Nanobody substitutions against a clostridial anti-sigma factor antagonist

The target is an anti-sigma factor antagonist from Clostridia, possibly a single domain of it: MENLILDFTGDTLTAVLMGDMDHHGVASVRTQIDDAMFRLMPKTLCIELSGVEFMDSSGLGLILGRYQKAADLGIEVTLSNPSPRTERLIVMTGIDKMIKIKEKEV

The starting nanobody, numbered sequentially along the chain rather than by an antibody scheme: QVQLVESGGGLVQAGGSLRLSCAASGSISGFAINGWYRQAPGKQRDFLAVILDDGSTNYADSVKGRFTISRDNAKNTAYLQMNSLKVEDTAVYYCAALVNIASGEQYWGQGTQVTVSS

Structure prediction before any mutation:
Amino acid sequence: MENLILDFTGDTLTAVLMGDMDHHGVASVRTQIDDAMFRLMPKTLCIELSGVEFMDSSGLGLILGRYQKAADLGIEVTLSNPSPRTERLIVMTGIDKMIKIKEKEV
Amino acid sequence: QVQLVESGGGLVQAGGSLRLSCAASGSISGFAINGWYRQAPGKQRDFLAVILDDGSTNYADSVKGRFTISRDNAKNTAYLQMNSLKVEDTAVYYCAALVNIASGEQYWGQGTQVTVSS
Repeated sequence: MENLILDFTGDTLTAVLMGDMDHHGVASVRTQIDDAMFRLMPKTLCIELSGVEFMDSSGLGLILGRYQKAADLGIEVTLSNPSPRTERLIVMTGIDKMIKIKEKEV
Repeated sequence: QVQLVESGGGLVQAGGSLRLSCAASGSISGFAINGWYRQAPGKQRDFLAVILDDGSTNYADSVKGRFTISRDNAKNTAYLQMNSLKVEDTAVYYCAALVNIASGEQYWGQGTQVTVSS
């Protein structure tokens, strides 16, 4: 099952997350994003959430950990298109205070 | 049913320290997420700190370096150690928790008053 699509266009690495971002879903995703950031050194990492069906603390930890690693590399992080449920978790954990959330235009 | 009870609030001089506790009651096996928030009179509730079940933490910039969140899973209790308190830290402090992320239900305490005098 594919949980991640990576796209590098311009200076932006986009990580499209799909499916469940729980304990099982995040392990491979973490490694792939980290490898891509290190190899490509983008200016921005965009974590695209529109395909995320479920997220728990493992998924939130994935986001926080990628933010910290990106910051160590000088890479800015944004989140895009969280579901209403995912957005509530992002807001509850204060992630929205550190990472910009972008909404897809209708 | 889960109930959260905050304790440890009170009156403290600026520069002082307080440790808040958030104890859970009821039949639970632990928390996925614990958080602390505060609300000054007439203001919105502000995020302060969160701790995830993997030990990851996040802090608001206004308290980073001064406040430390921790938890004791054996006691189902979260803590907020507040150091170098300032008058602007005066607020009602709330704890919150998610026990089961699948349900998405958040539990909130009743709040504990912290007053910092100059």

All structures and effects described here come from computational prediction, and no binding has been measured.

The starting nanobody serves as the reference for the first candidate, L52Y. Leu52, in the binder's CDR2, rests against the target's helical Leu60. The substitution is predicted to be harmful, so it is dropped. The variant has no reliable docking pose from which to read contacts, but tyrosine's long, rigid ring may fit poorly in a space that suits leucine.

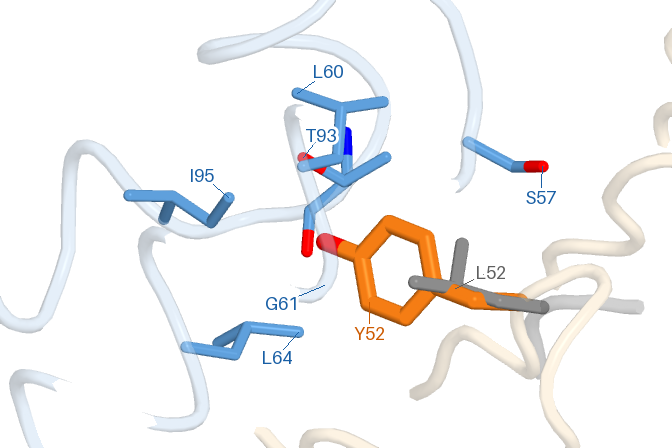
L52Y overlaid on the reference pose, with the old side chain gray, the new one orange, and target residues including Ser57, Leu60 and Leu64 blue. Dashes in these pictures mark polar contacts in a single prediction; the text follows the consensus of the predictions, so the two can differ.

V50T alters a CDR2 valine that lies against the target's Thr93. The modelled interaction gets weaker, and the nanobody is no longer placed with certainty. Threonine is nearly the same shape as valine but trades a methyl for a hydroxyl, which suggests that this contact depends on a nonpolar surface. Valine stays.

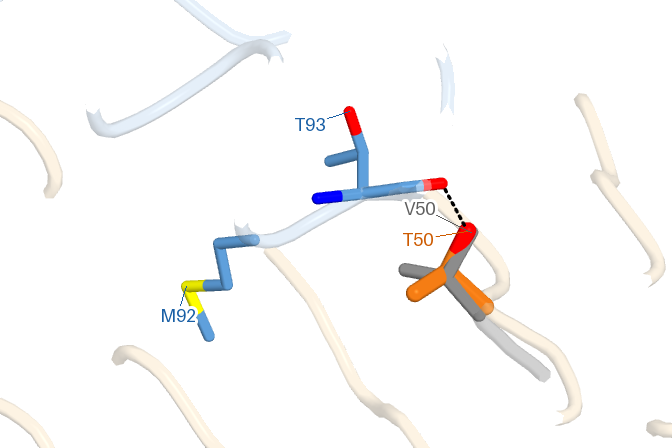
V50T beside target Met92 and Thr93.

In CDR3, Gln106 leans on the target's Met92, and the next candidate is Q106R. This one is a predicted loss and is set aside. Without a dependable pose the reason is a guess: arginine is longer and positively charged, and may be unwelcome near the target's Arg88.

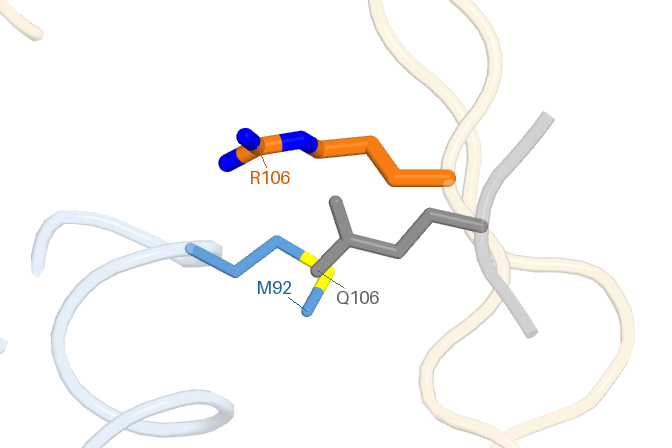
Q106R with target Met92.

D53E lengthens a CDR2 aspartate that hydrogen-bonds to the target's Ser57. It is predicted to be harmless. Glutamate makes the same bond, so there seems to be room for either acidic side chain. With nothing gained, the reference keeps aspartate.

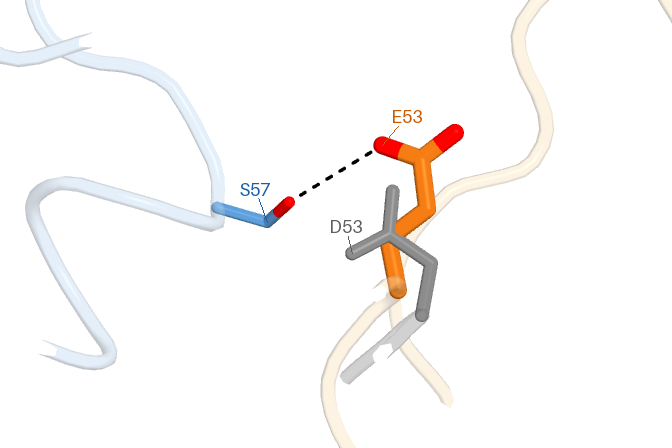
D53E next to target Ser57.

Asn58, also in CDR2, touches the target's Leu64 and Met98 and hydrogen-bonds to the backbone of its Thr93. With N58E, the modelled interaction weakens, and asparagine is retained. No trustworthy pose emerges. One plausible reading is that glutamate, lacking asparagine's amide NH2, cannot donate a bond to the backbone, and also brings a charge up against hydrophobic residues.

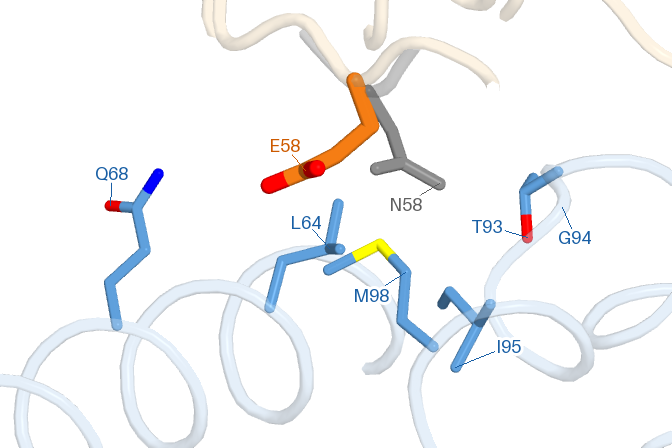
N58E superimposed on the reference pose, among target Leu64, Thr93 and Met98.

L52E returns to the binder leucine that meets the target's Leu60. The result is a predicted loss, again with an uncertain binding geometry, and the reference is unchanged. A carboxylate is a poor partner for a leucine side chain. Taken with the tyrosine result, this implies that the site prefers a nonpolar group of moderate size.

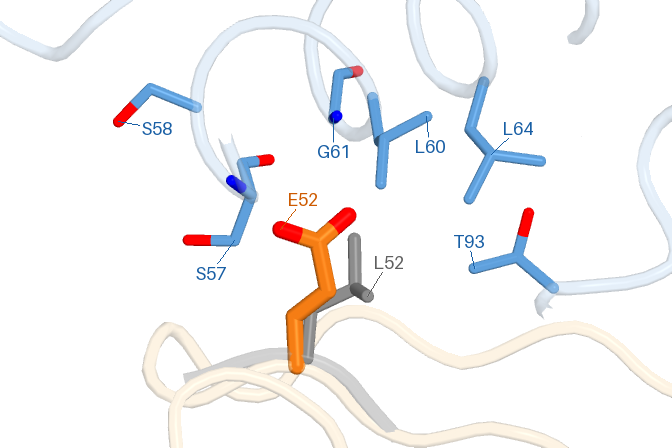
L52E laid over the reference pose, near target Ser57, Leu60 and Leu64.

Q106N shortens the binder glutamine on the target's Met92 by one carbon. It is predicted to be harmful and is not kept. The model cannot settle on a pose, so there are no contacts to explain why such a conservative change matters.

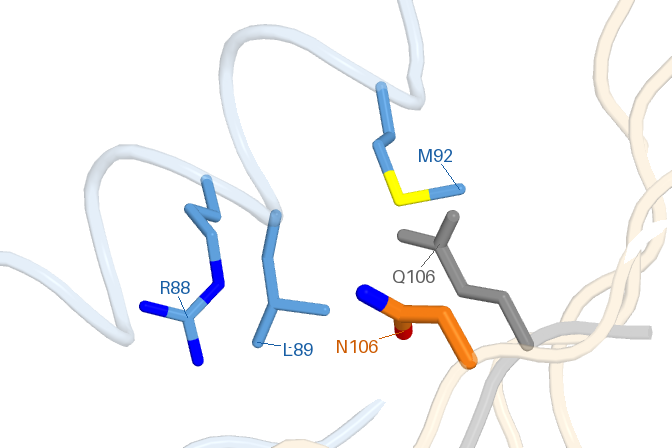
Q106N with target Arg88, Leu89 and Met92.

Ala102 in CDR3 engages the target through a hydrogen bond from its own backbone to Arg85. A102R replaces its methyl with a long, basic side chain. The modelled interaction gets stronger, and this candidate becomes the reference. Arg102 keeps the backbone bond and also lies against Phe54, in a target loop. Elsewhere, binder Ile33 picks up target Met92, and binder Leu52 picks up target Ser57. Arginine's long stem and flat guanidinium both pair well with aromatic rings, which probably lets it use a surface that alanine cannot reach.

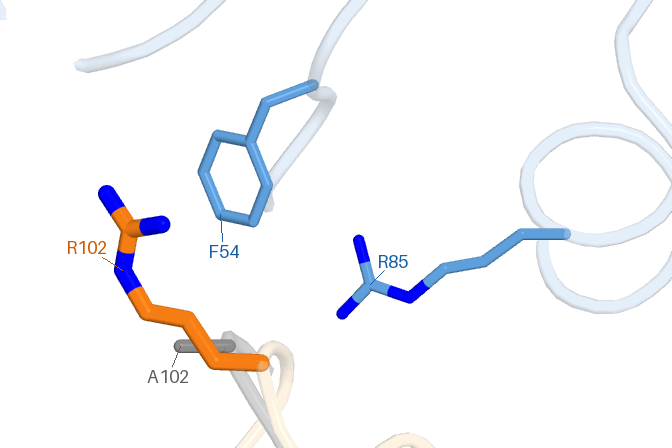
A102R beside target Phe54 and Arg85.

On that background, A96P changes an alanine at the base of CDR3 that only grazes the target's Met92. The prediction is a loss, so alanine stays. Proline's contact with Met92 is just as marginal, and the binder's framework Tyr37 even gains a hydrogen bond to the backbone of target Val91. These contacts do not explain the result, though proline may strain the strand leading into the loop.

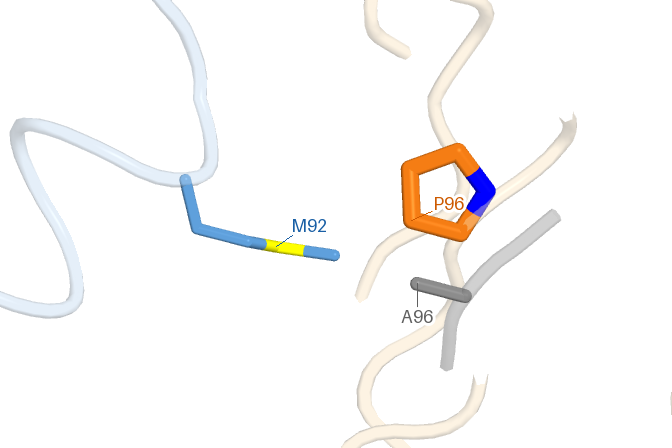
A96P near target Met92.

I28V trims a CDR1 isoleucine that has no lasting contact with the target. The modelled interaction is essentially unchanged, and the substitution is not adopted. Valine stays clear of the target too, so the missing carbon has little to affect.

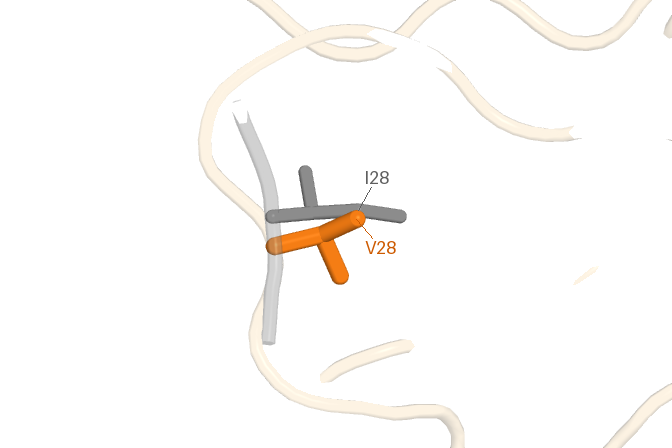
I28V, with no target residue near enough to draw.

V50P puts proline in place of the binder valine on the target's Thr93. This is a large predicted loss, with no credible pose, and it is discarded. Proline removes a backbone NH and restricts the chain's angles, so it likely distorts the strand that presents CDR2. Together with V50T, it suggests that the position needs both a nonpolar side chain and a regular backbone.

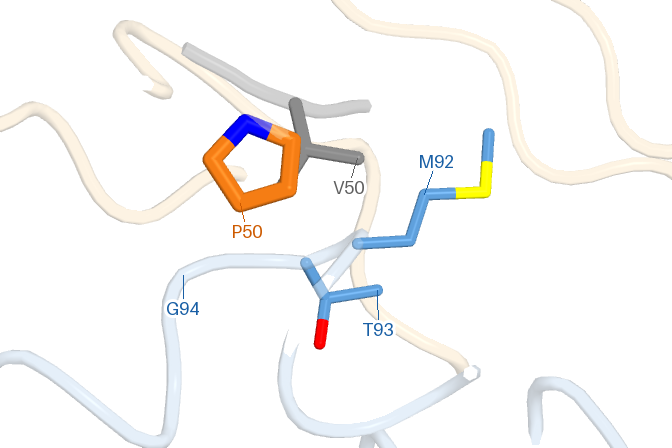
V50P placed on the reference pose, by target Met92, Thr93 and Gly94.

Ile101 in CDR3 sits against the target's Phe54, Asp56 and Ser57, while its backbone hydrogen-bonds to Arg85. The candidate here is I101Y. The modelled interaction gets much stronger, and the reference now carries A102R/I101Y. Tyrosine preserves all of those contacts and extends to the target's Leu89. Binder Asp54 also comes to rest on target Ser57, while binder Ile33 loses its contact with target Thr93. The ring probably fills the space between the target's Phe54 loop and the helix bearing Leu89 more completely than isoleucine does, and its hydroxyl may suit the partly polar surroundings.

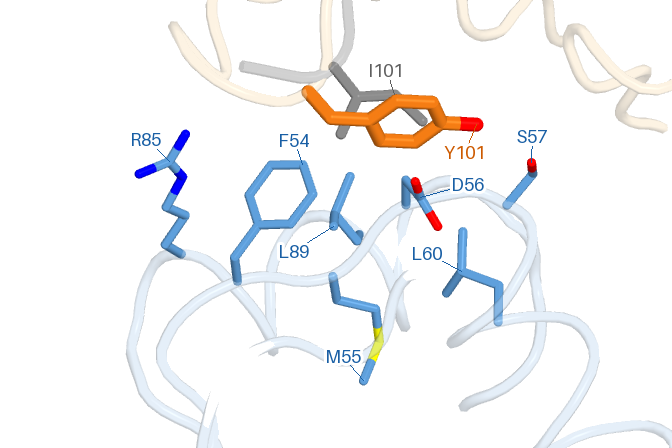
I101Y among target residues including Phe54, Asp56, Ser57, Arg85 and Leu89.

Next door in CDR3, Asn100 makes no persistent contact with the target. N100D is predicted to be harmless, and the reference stands. Aspartate does not engage the target either, so its charge presumably has nothing close by to attract or repel.

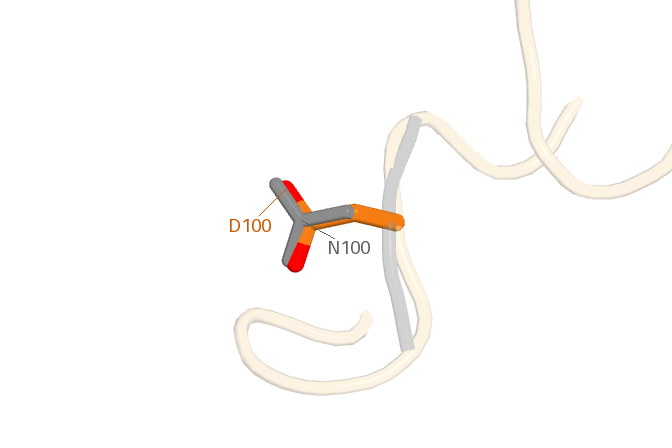
N100D, with no target residue within drawing distance.

S103Q enlarges a CDR3 serine that just brushes the target's Arg85. There is no real predicted gain or loss, so serine remains. Glutamine gives up even that faint contact, which suggests it contributes little.

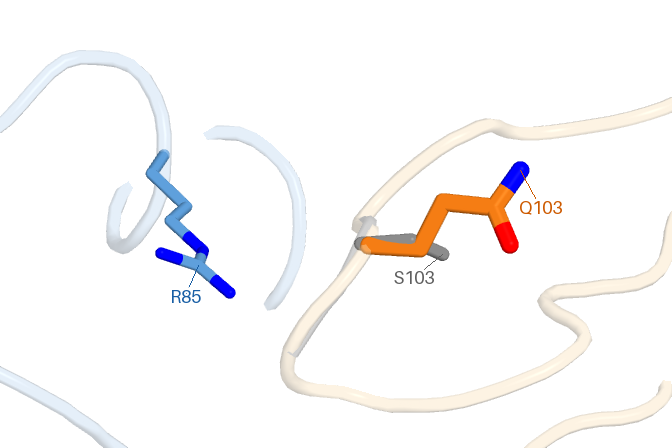
S103Q near target Arg85.

S103T adds only a methyl to the same binder serine at the edge of the target's Arg85. The modelled interaction holds level, and the reference stays as it is. Threonine skims Arg85 much as serine does, consistent with a peripheral position that accepts several polar residues.

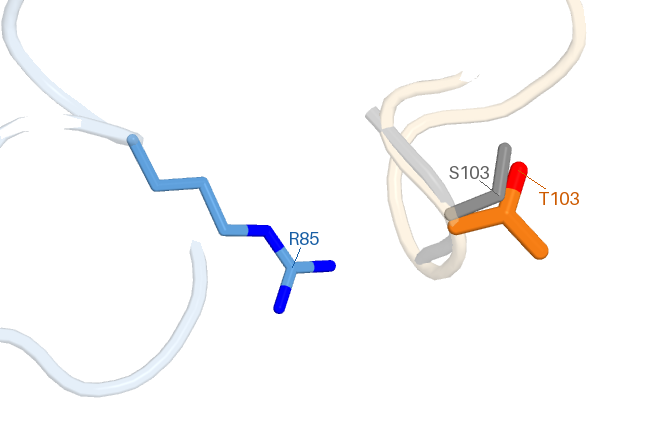
S103T alongside target Arg85.

Gly104, further along CDR3, has no stable contact with the target. G104A is predicted to be neutral and is not carried forward. The backbone of Ala104 does form a hydrogen bond to the target's Arg88, but an exposed bond competes with water and may be worth little overall.

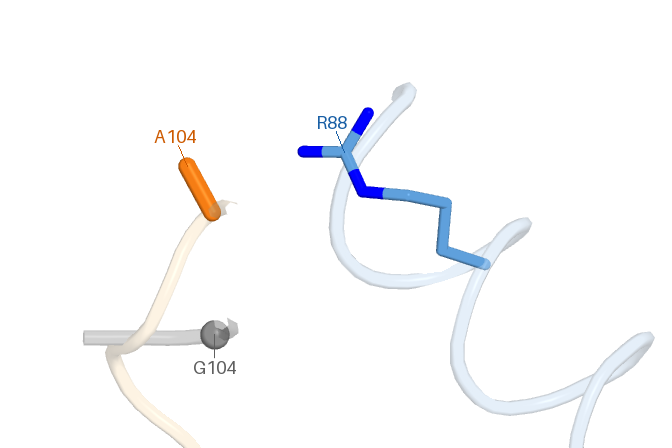
G104A with target Arg88.

Q106D revisits the binder glutamine that leans on the target's Met92. It is predicted to be harmless, with no advantage over the reference, which keeps glutamine. Aspartate maintains the Met92 contact. Since it is as short as asparagine, length alone is unlikely to explain the Q106N loss. Its negative charge may suit the nearby target Arg88, although no salt bridge appears. Alternatively, A102R/I101Y, absent from the earlier candidates at this position, may make the interface more forgiving.

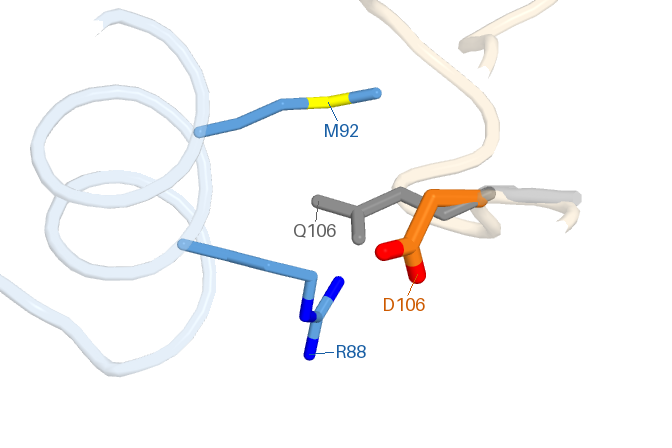
Q106D beside target Arg88 and Met92.

The binder's Asp54, in CDR2, has rested on the target's Ser57 since I101Y was adopted. D54Y gives it an aromatic ring. The modelled interaction gets weaker, and the candidate is dropped. Tyrosine makes only glancing contact with Ser57, so the bulkier group apparently cannot sit where aspartate does.

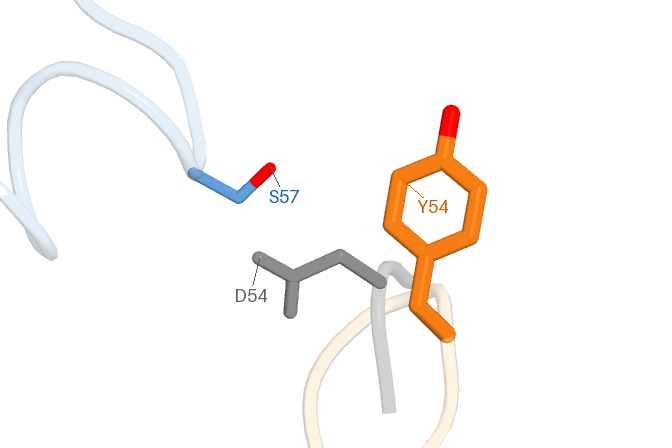
D54Y next to target Ser57.

D54L swaps that binder aspartate on the target's Ser57 for a nonpolar residue of similar shape. It is predicted to be harmful, and aspartate stays. Leucine, like tyrosine, hardly reaches Ser57. Both results point to a preference for a small polar residue, whether to meet the serine or to support the CDR2 turn.

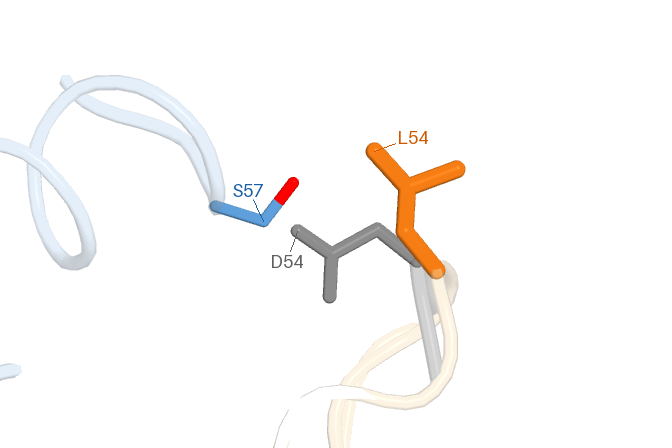
D54L with target Ser57.

The best design overall is A102R/I101Y, a large predicted gain over the starting nanobody, with a confidently modelled interface: QVQLVESGGGLVQAGGSLRLSCAASGSISGFAINGWYRQAPGKQRDFLAVILDDGSTNYADSVKGRFTISRDNAKNTAYLQMNSLKVEDTAVYYCAALVNYRSGEQYWGQGTQVTVSS

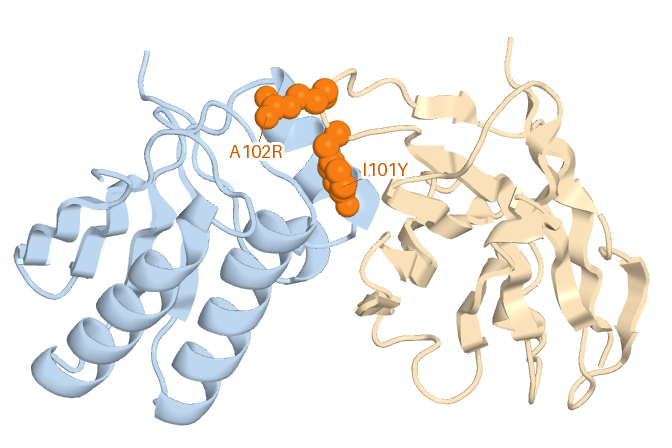
The final complex, with the target pale blue, the binder pale orange, and the substituted side chains Tyr101 and Arg102 as orange spheres.

Against this target, the predictions favor large CDR3 side chains that cover the area around its Phe54. Binder position 101 does best with tyrosine, spanning target Phe54, Asp56, Ser57 and Leu89, and position 102 with arginine, lying on Phe54. Both keep their backbone hydrogen bonds to the target's Arg85.

Around the target's Met92 and Thr93, the predictions favor keeping what the nanobody starts with. Binder Ile33, Leu98 and Gln106 contact Met92, binder Phe47 and Val50 cover Thr93, and binder Tyr37 and Asn58 hydrogen-bond to the target backbone there. Of these, only positions 50, 58 and 106 are probed, and aspartate at 106 is the one tolerated replacement. Facing the target's Ser57 and Leu60, the preferred binder residues are leucine at 52, either acidic residue at 53 and aspartate at 54.

The binder substitutions to avoid, on these predictions, are proline at 50 or 96, threonine at 50, tyrosine or glutamate at 52, tyrosine or leucine at 54, glutamate at 58, and arginine or asparagine at 106. Positions 28, 100, 103 and 104 accept the modest changes tried but offer no predicted gain.